# Fitting an antibody to the helices of a Legionella LprI-like protein

A helical surface crowded with carboxylates poses a chemical problem: a binder must compensate for each charge it shields from water, while also fitting the hydrophobic side chains and basic residues scattered among them. Here that surface belonged to the lysozyme inhibitor LprI-like N-terminal domain-containing protein from Legionella, and the binder was an antibody Fv. All structures were modelled, so every effect on binding is a prediction rather than a measurement.

Target sequence: MKFYKTYFLVVFFSIATSLHAEKYQYNGNCKFIGNVENFKHCLDEELVLYDRELNDLYKSYFNNKPSKYLRKAETSWIKFKEDDCDYIAAEVNGGSYYDVIYKACLINKTKVRINDLKRSFFFFGWFKNIKK

Starting Fv: VH: EVQLQQSGVELVRAGSSVKMSCKASGYTSRHYYMNWVKQRPGQGLEWIGYNDMGNGNTAYNEKFKGKTTLTVDKSSSTAYMQLRSLTSEDSAVYFCARSDRFTSPGAFDYWGQGTTLTVSS VL: DIQMTQIPSSLSASLGDRVSISCRASQDIYKYLNWYQQKPDGTIKLLIYFAKLLQSGVPSRFSGSGSGTDYSLTISNLEQEDIATYFCQQTYSKPTTFGGGTKLEIK

In silico complex, binder last:
């Protein structure tokens, strides 16, 4: 893996191990039981639902306070997720599994992004309640 | 906001060719398809094919494979459809429509306004 | 190709009514089913995707249901602006195919 060359400088092995593990972990609820077609259908449904959840979260924030910074962050995140998931799918590409790995990766990225945004929105609410 | 702007009305003679355009504007991912749909007067919608706007790959409905050529200009985000050897059966409204290849399983979430083609004999 | 049978082909109803439009696929399409509205001026917009998910900006009086081969679109509290033709579409298999349409009129 491309991250091993810094082992000496990173005495915290858990951090490096976490980075490698998270790249390949599918964090959704679909199970590979039965044939590949059923797994693909589950991934499609899961991705659709998480993508909708993320978009609804963005809309709720834009309606409260539109921000050019949030729009820019959204644009950058979309480019990152597409490039990173292309990289991951290409690394394990046996041909026929590229789309499965890509979709699983998109699900992972989307769930993480939802959590990141919820934490940010919670922080804004907490900060407003402190009052100056 | 995503907008799909199609080229204007076409009145052409049988036997000729026509090329119509669909320009996408607004925020878009590079991972989408531009689809083309035919609607003859009074009835139904037929899918013609798409271009993958990211890599240029195409897919065609077999019914239209010898009739149509789908191309893209990625620098202007414009998709083109050429129809050849026109007959009266080609008179229709033609729509372009976007679909996300990975996050919406094939839903056409944005549509152009349509281009009306009339083929005269 | 997957055939999509849409019933009824036309429908007349009163303001405030609840109406349903049926769409049957010739084989299982695993909820890869979308609904579109075409207004009288010819413009088309997405209403429902993946059988039951409401597109952003679409009023909640529109709903979708179904699985397997049988799907439906329901419009509650019918309004004047709902005068349109409605189409279902399967996206499970290429070529993607549409139902024949349902023309809705308000009497």
């Amino acid at each position: 893996m491309k991250f091993y060359k810094t082992y000496f400088l990173v005495v915290f092995f858990s951090i490096a191990t976490s980075l490698h593990a998270e790249k390949y972990q599918y964090n959704g609820n679909c199970k590979f039981i039965g044939n590949v077609e059923n797994f693909k259908h589950c991934l499609d449904e899961e991705l659709v639902l998480y993508d909708r959840e993320l978009n609804d979260l963005y809309k709720s924030y834009f309606n409260n306070k539109p921000s050019k910074y949030l729009r820019k962050a959204e644009t950058s995140w979309i480019k990152f997720k597409e490039d990173d998931c292309d990289y991951i799918a290409a690394e394990v590409n046996g041909g026929s599994y590229y789309d499965v790995i890509y979709k699983a990766c998109l699900i992972n990225k989307t769930k993480v992004r939802i959590n990141d945004l919820k934490r940010s929105f919670f922080f804004f609410g907490w900060f407003k309640n402190i009052k100056k | 906001e995503v907008q799909l702007q199609q080229s204007g009305v076409e009145l052409v003679r049988a036997g000729s060719s026509v090329k119509m355009s669909c320009k996408a504007s607004g925020y878009t991912s590079r991972h989408y398809y531009m689809n083309w749909v035919k609607q003859r007067p009074g009835q139904g919608l037929e899918w013609i094919g798409y271009n993958d706007m990211g890599n240029g790959n195409t897919a065609y409905n077999e019914k239209f494979k010898g009739k149509t050529t789908l191309t893209v200009d990625k620098s202007s985000s414009t998709a083109y459809m050429q129809l050849r050897s026109l007959t009266s059966e080609d008179s229709a409204v033609y729509f372009c429509a976007r679909s996300d290849r990975f996050t919406s399983p094939g839903a056409f979430d944005y549509w152009g306004q349509g281009t009306t083609l009339t083929v005269s004999s | 190709d997957i055939q999509m049978t849409q019933i009824p082909s036309s429908l007349s109803a009163s303001l405030g009514d609840r109406v349903s439009i049926s769409c049957r696929a010739s084989q299982d399409i695993y909820k890869y089913l979308n609904w579109y509205q075409q207004k009288p001026d010819g413009t088309i917009k997405l209403l429902i995707y993946f059988a039951k998910l409401l597109q952003s900006g679409v009023p909640s009086r529109f709903s979708g249901s179904g699985s397997g081969t049988d799907y439906s679109l329901t419009i509650s509290n019918l309004e004047q602006e709902d005068i349109a033709t409605y189409f279902c579409q399967q996206t499970y298999s290429k070529p993607t195919t549409f139902g024949g349409g349902t023309k809705l009129e308000i009497k």

Numbering runs sequentially along each chain, without an antibody numbering scheme. At the start, CDR-H1 lay by target E82, D83 and D86, and CDR-H3 by target L47, V48, Y102 and L106. The light chain covered the target from H41 to K59. Each trial was compared with the parent, meaning the best design up to that point.

## Trial 1

The substitutions were heavy-chain H31F + D100K. H31 had packed on target E82 and hydrogen-bonded to target Y102, while D100 had no stable contact. Should the binder carry both, its affinity was predicted to rise, and the variant became the parent.

In a shifted pose, F31 packed on target K79 and E82, and K100 formed a salt bridge with E82 and a hydrogen bond to target Y102. Heavy-chain R101 gained bridges to target E82 and D86, although heavy-chain S29 lost E82 and R30 lost D86. Reversing a negative charge beside this acidic patch plausibly helped, but neither substitution was tested alone.

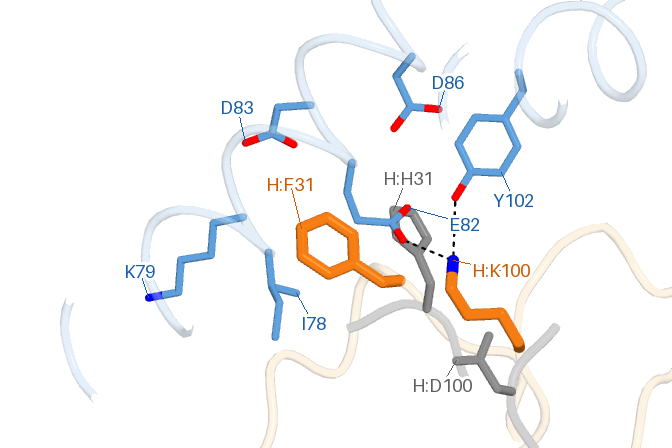
Heavy-chain H31F + D100K near target K79, E82 and Y102, with old side chains gray, new ones orange and target residues blue. Only one of the repeated predictions is pictured each time, with dashes for its possible hydrogen bonds; the text counts only contacts that most of the models share.

## Trial 2

Heavy-chain T28Y + R101I were combined with light-chain Y30L + Y32S. T28 had grazed target K79, and R101 had engaged target E82, D86 and Y102. Both tyrosines had packed on target H41, with Y32 also hydrogen-bonding to H41 and D44. On assessment, the variant was predicted to underperform the parent by a wide margin.

No reliable pose emerged. Isoleucine cannot pair with carboxylates, and serine has little of tyrosine's reach, so both chains may have lost their grip.

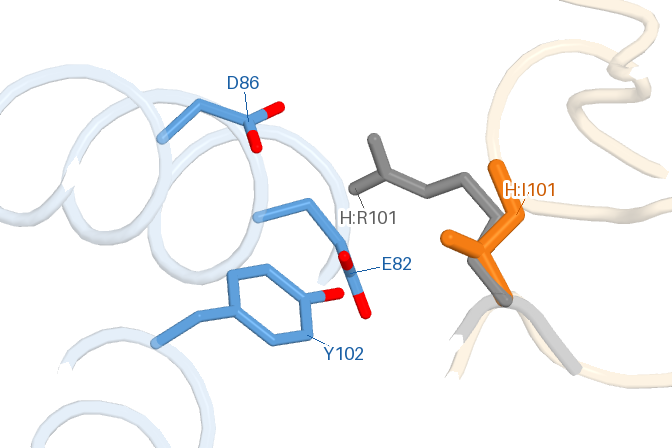
Heavy-chain R101I, superposed on the parent's pose, beside target E82, D86 and Y102.

## Trial 3

Heavy-chain F102L was paired with light-chain Y49N. F102 had packed on target Y98, D99 and Y102, its backbone hydrogen-bonding to target K103. The framework residue Y49 had rested on target V48. All told, the variant was predicted to bind more weakly.

The pose moved, L102 retained only target Y98 and D99, and N49 made no lasting contact. Heavy-chain F31 slid from target K79 and E82 to D86 and A90. Uncovering the hydrophobic V48 may have contributed.

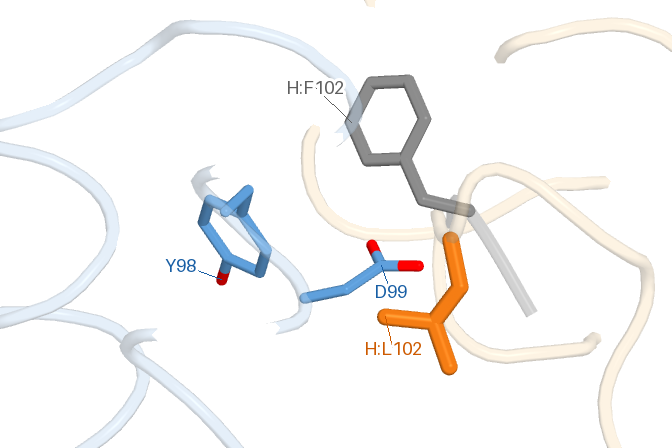
Heavy-chain F102L by target Y98 and D99, with the old binder superposed on the new pose.

## Trial 4

This trial joined heavy-chain T28Y + R30Y + F31W to light-chain Y30L. On the target, T28 had brushed K79, R30 had bridged to D83, F31 had packed on K79 and E82, and Y30 on H41. If the binder underwent these substitutions, its complex was expected to form far less readily.

The variant could not be placed with confidence. Bulky rings may have crowded CDR-H1, which also gave up a positive charge.

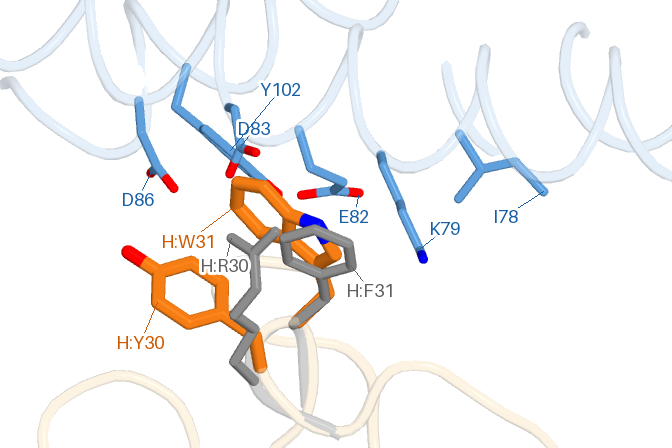
Heavy-chain F31W + R30Y, superposed on the parent's pose, near target K79, E82 and D83.

## Trial 5

Heavy-chain R101Y accompanied light-chain Y30N + F50K + L54Q. R101 had bridged to target E82 and D86, Y30 and F50 had packed on target H41 and E45 respectively, and the L54 backbone had hydrogen-bonded to target R52. With these substitutions, predicted affinity fell steeply.

The modelled pose was uncertain. A backbone bond can survive a side-chain exchange, so the lost arginine and light-chain rings were likelier causes than L54Q.

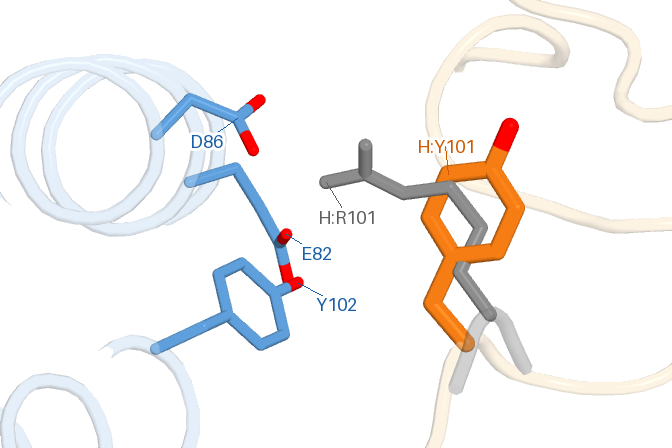
Heavy-chain R101Y, superposed on the parent's pose, by target E82, D86 and Y102.

## Trial 6

The substitutions were heavy-chain T28I and light-chain Y92N. T28 had only skimmed target K79, whereas Y92 had packed on target H41. Once assessed, the binder was predicted to outperform the parent, and both substitutions were carried forward.

I28 packed on target I78 and K79, and heavy-chain F31 also reached I78. Heavy-chain K100 left target E82 and Y102 for a salt bridge with D51, while N92 kept only a faint touch on target H41. Better hydrophobic coverage of I78 and the aliphatic stem of K79 may have outweighed that loss.

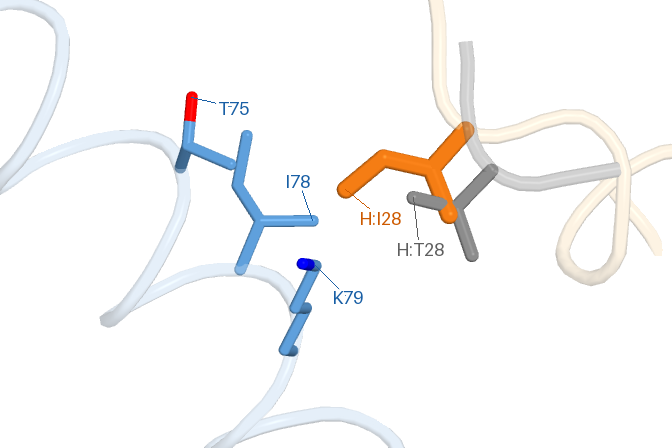
Heavy-chain T28I beside target T75, I78 and K79.

## Trial 7

Heavy-chain F102K came with light-chain Y49D. F102 had lain against target Y98 and Y102, with a backbone bond to K103, and Y49 against target V48. Overall, the variant was predicted to bind much more weakly.

No dependable pose was found. Both substitutions put charges where rings had packed, and shedding water from those charges may have cost too much.

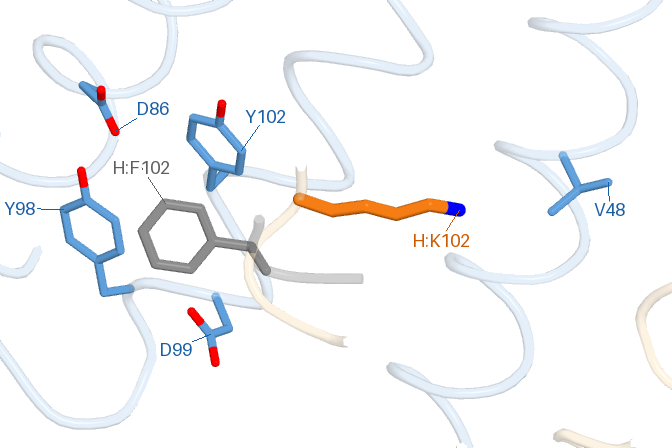
Heavy-chain F102K with target V48, D86, Y98, D99 and Y102.

## Trial 8

Heavy-chain F102Y was combined with light-chain Y30D + F50L + L53F. On the target, F102 had packed on Y98 and Y102, Y30 on H41, F50 on E45, and L53 on L49 and R52. After these substitutions, the complex was predicted to form much less readily.

Each new residue still packed on the same partners. The new tyrosine added target D99, F53 added target V48, and D30 added a backbone hydrogen bond to target H41. However, light-chain K31 lost its bridge to target E45, heavy-chain R101 lost target E82, and heavy-chain K100 switched from D51 to E82. Disrupted charge pairing may have mattered, though the contacts did not fully explain so large a drop.

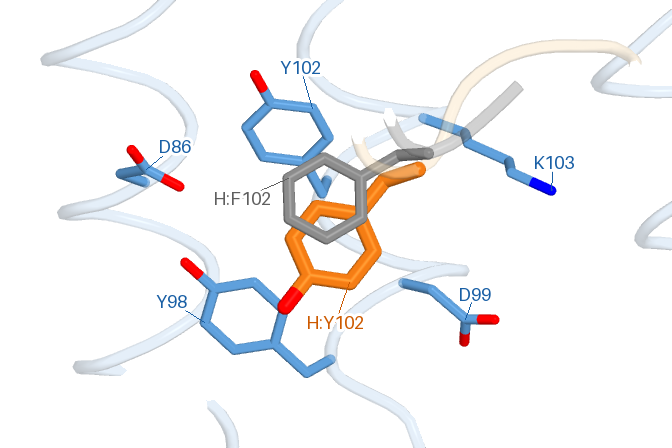
Heavy-chain F102Y near target Y98, D99, Y102 and K103.

## Trial 9

This variant carried heavy-chain F31V + R101Y and light-chain Y30W + L54I. F31 had covered target I78, K79 and E82, and R101 had bridged to target E82 and D86. Y30 had touched target H41, and the L54 backbone target R52. Should the binder carry this set, its affinity was expected to fall sharply.

Its placement was unreliable. Valine probably could not span the patch that phenylalanine had covered, and the arginine's charge was again missing.

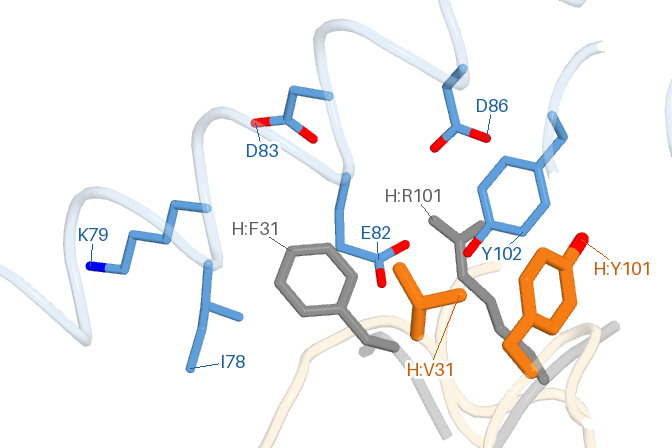
Heavy-chain F31V + R101Y, superposed on the parent's pose, near target I78, K79, E82 and D86.

## Trial 10

Heavy-chain R101Y was paired with light-chain F50H. R101 had formed salt bridges with target E82 and D86, and F50 had packed on target E45. The assessment predicted that the binder would fall far short of the parent.

No convincing pose resulted. Every variant lacking R101 had fared this way, suggesting that its charge helped anchor CDR-H3, although it was never replaced alone.

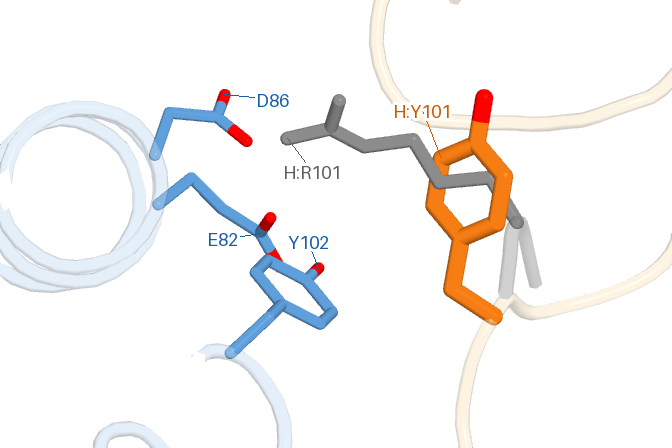
Heavy-chain R101Y, superposed on the parent's pose, with target E82, D86 and Y102.

## Trial 11

The substitutions were heavy-chain R30L and light-chain Y30D. The arginine had bridged to target D83, and the tyrosine had packed on target H41. All told, predicted binding was far weaker.

The model settled on no trustworthy pose. Both changes made the binder more negative, which probably suited this acidic surface poorly.

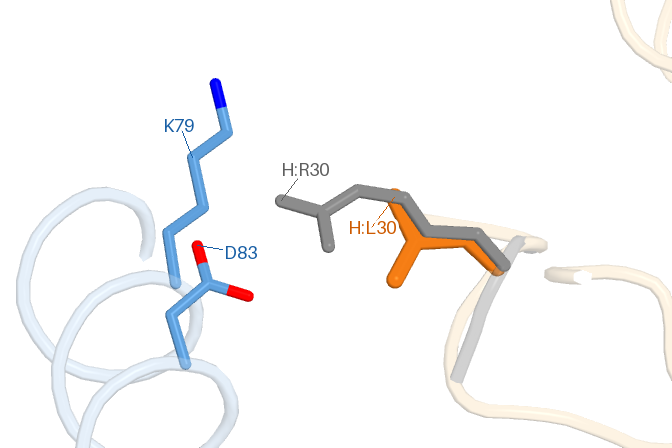
Heavy-chain R30L, superposed on the parent's pose, by target K79 and D83.

## Trial 12

Light-chain Y49E + S56D replaced a residue that had packed on target V48 and another that had grazed target K59. If the binder underwent both, its complex was computed to form far less readily.

The pose was again uncertain. Aspartate might in principle have paired with K59, but target D56 lay nearby, and glutamate was probably a poor cover for V48.

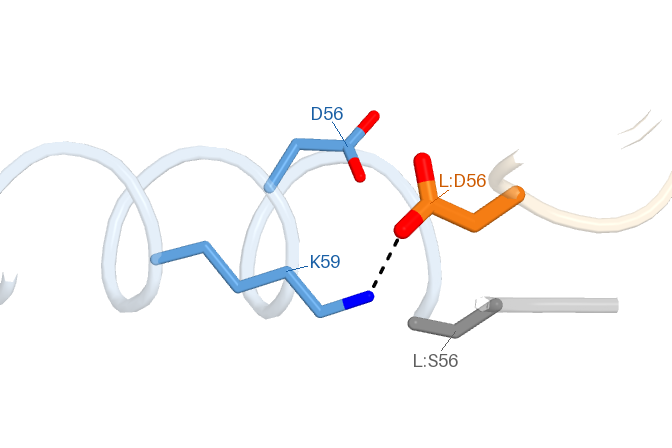
Light-chain S56D near target D56 and K59.

## Trial 13

Heavy-chain G54K + F102Y + T103M were joined by light-chain Y32K. G54 and T103 had no persistent contacts. F102 had packed on target Y98 and Y102, and Y32 had packed on target H41 and D44, hydrogen-bonding to the latter. With this set, affinity was predicted to rise, and the variant became the parent.

K54 formed a salt bridge with target D83, which heavy-chain R30 released. K32 bridged to target D44 and hydrogen-bonded to H41. Heavy-chain Y102 now hydrogen-bonded to target D51 and packed on K81, while M103 lay across target L47, V48 and D51. Light-chain Y49 gained a hydrogen bond to target R52, and heavy-chain F31 reached target T75 as I28 left I78 and K79.

Lysines facing carboxylates and a flexible methionine over hydrophobic residues offered a plausible explanation, without isolating any one cause. F102Y had also appeared in trial 8, with the opposite outcome.

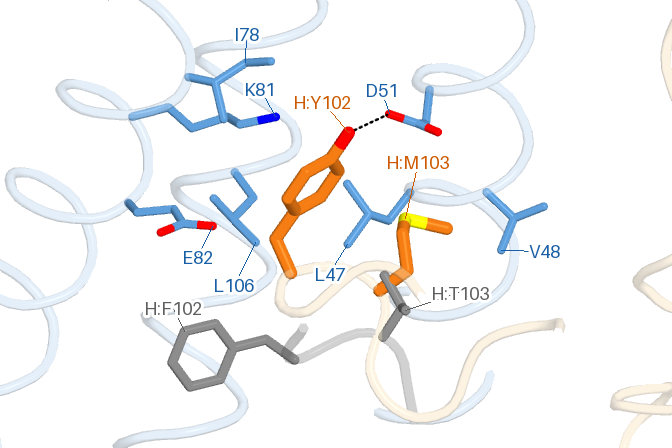
Heavy-chain F102Y + T103M by target L47, V48, D51 and K81, with the old binder superposed on the new pose.

## Trial 14

Heavy-chain R30A accompanied light-chain F50Y + L53S + S56N. On the target, R30 had brushed K79, F50 had packed on E45 and V48, L53 on L49 and R52, and S56 had hydrogen-bonded to K59. When assessed, the binder was predicted to underperform the parent.

Y50 preserved the packing, but A30 made no stable contact, S53 only skimmed target R52, and N56 lost the hydrogen bond. A thinner CDR-L2 interface was a likely cause.

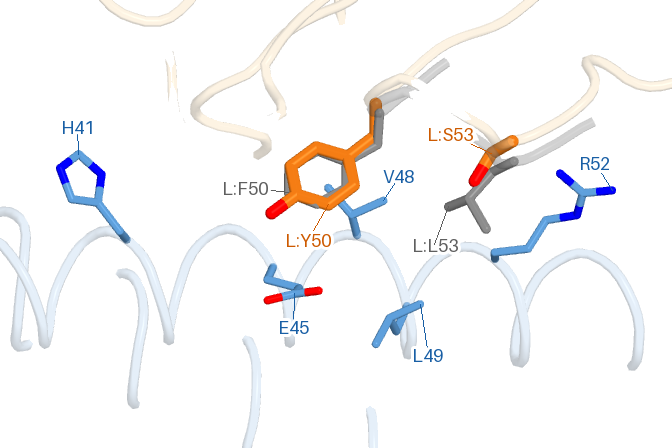
Light-chain F50Y + L53S near target E45, V48, L49 and R52.

## Trial 15

Heavy-chain F31S was paired with light-chain F50R. F31 had covered target T75, I78 and K79, and F50 target E45 and V48. Taken together, they gave a variant predicted to bind more weakly.

S31 hydrogen-bonded to target E82, and R50 bridged to target E45 but left V48. Light-chain K31 lost E45 and heavy-chain R101 lost E82, so the new polar contacts seemed to displace existing ones. Added bridges from heavy-chain R30 and K54 to target D83 and D86 apparently did not repay the lost aromatic packing.

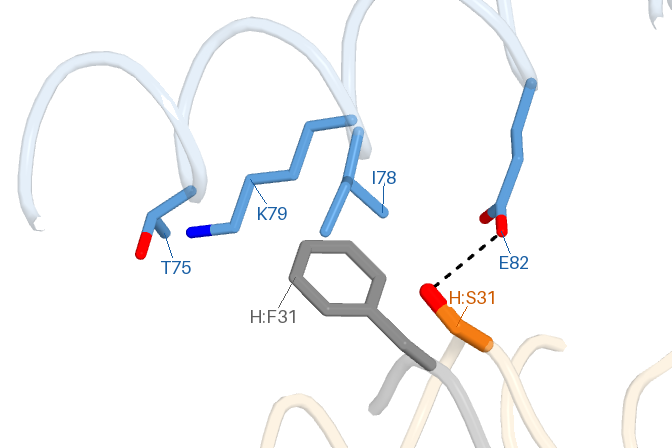
Heavy-chain F31S beside target T75, I78, K79 and E82.

## Trial 16

The substitutions were heavy-chain R30V and light-chain F50D. R30 had lightly touched target K79, and F50 had packed on target E45 and V48. With both in place, the complex was expected to form much less readily.

V30 had no lasting contact, and D50 kept only target V48. Repulsion from target E45 was a likely factor, and removing R30 may have weakened longer-range attraction.

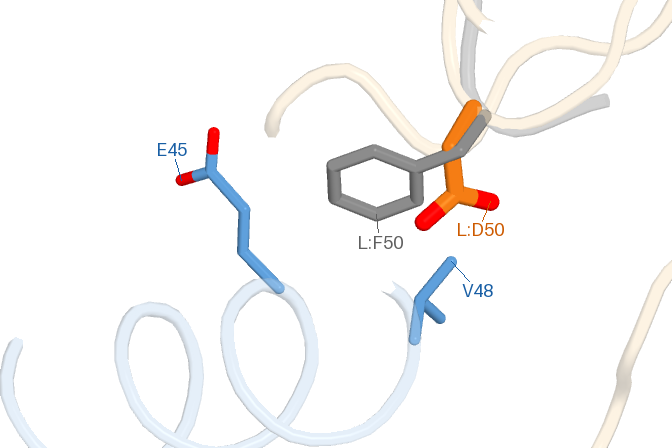
Light-chain F50D by target E45 and V48.

## Trial 17

Heavy-chain Y102S came with light-chain K31R. The tyrosine had hydrogen-bonded to target D51 and packed on K81, and the lysine had bridged to target E45. Should the binder carry both, its affinity was predicted to hold about steady, so the parent was retained.

R31 kept the bridge, while S102 only brushed its neighbours. The ring therefore seemed dispensable in this pose, unless the arginine masked its loss.

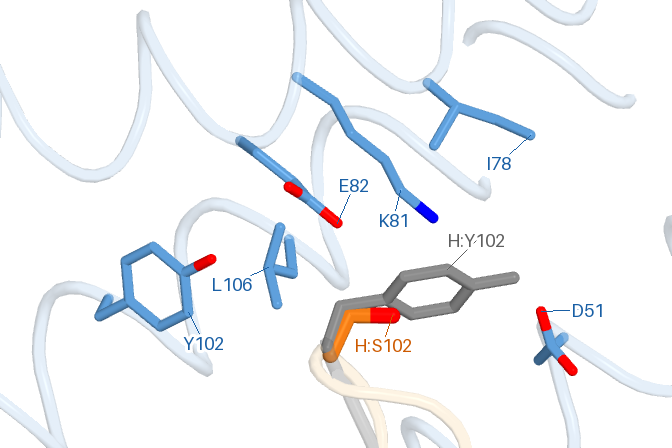
Heavy-chain Y102S near target D51, K81 and E82.

## The final design

The best design came from trial 13 and carried heavy-chain T28I + H31F + G54K + D100K + F102Y + T103M with light-chain Y32K + Y92N. It was predicted to bind far better than the starting Fv, with moderate confidence in the modelled interface.

Final Fv: VH: EVQLQQSGVELVRAGSSVKMSCKASGYISRFYYMNWVKQRPGQGLEWIGYNDMKNGNTAYNEKFKGKTTLTVDKSSSTAYMQLRSLTSEDSAVYFCARSKRYMSPGAFDYWGQGTTLTVSS VL: DIQMTQIPSSLSASLGDRVSISCRASQDIYKKLNWYQQKPDGTIKLLIYFAKLLQSGVPSRFSGSGSGTDYSLTISNLEQEDIATYFCQQTNSKPTTFGGGTKLEIK

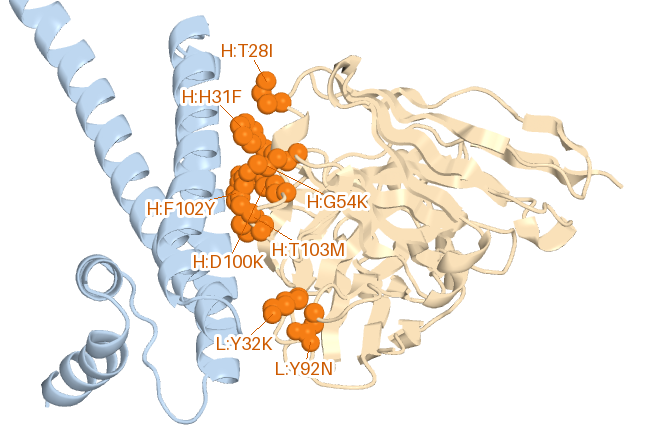
The whole final complex, with the target pale blue, the binder pale orange and side chains that differ from the start as orange spheres.

## What this target wants

The predictions favored positive side chains matched to separate carboxylates: heavy-chain K54, K100 and R101 to target D83, D51 and E82, and light-chain K32 and K31 to target D44 and E45. Arginine appeared acceptable at light-chain 31.

They also favored hydrophobic cover between the charges. Heavy-chain I28 and F31 served the target's T75, I78 and K79 patch, while heavy-chain M103 and light-chain Y49, F50 and L53 covered its L47 to L49 stretch. Light-chain Y30 packed on target H41, and the light-chain L54 backbone and S56 supplied hydrogen bonds to target R52 and K59.

Predicted binding suffered whenever a variant added light-chain carboxylates, removed heavy-chain R30 or R101, or replaced heavy-chain F31 or light-chain Y30, Y49 or F50. Because substitutions always came in groups, these remain inferences, but they favor adding positive charge where a target carboxylate is unpaired while keeping those rings in place.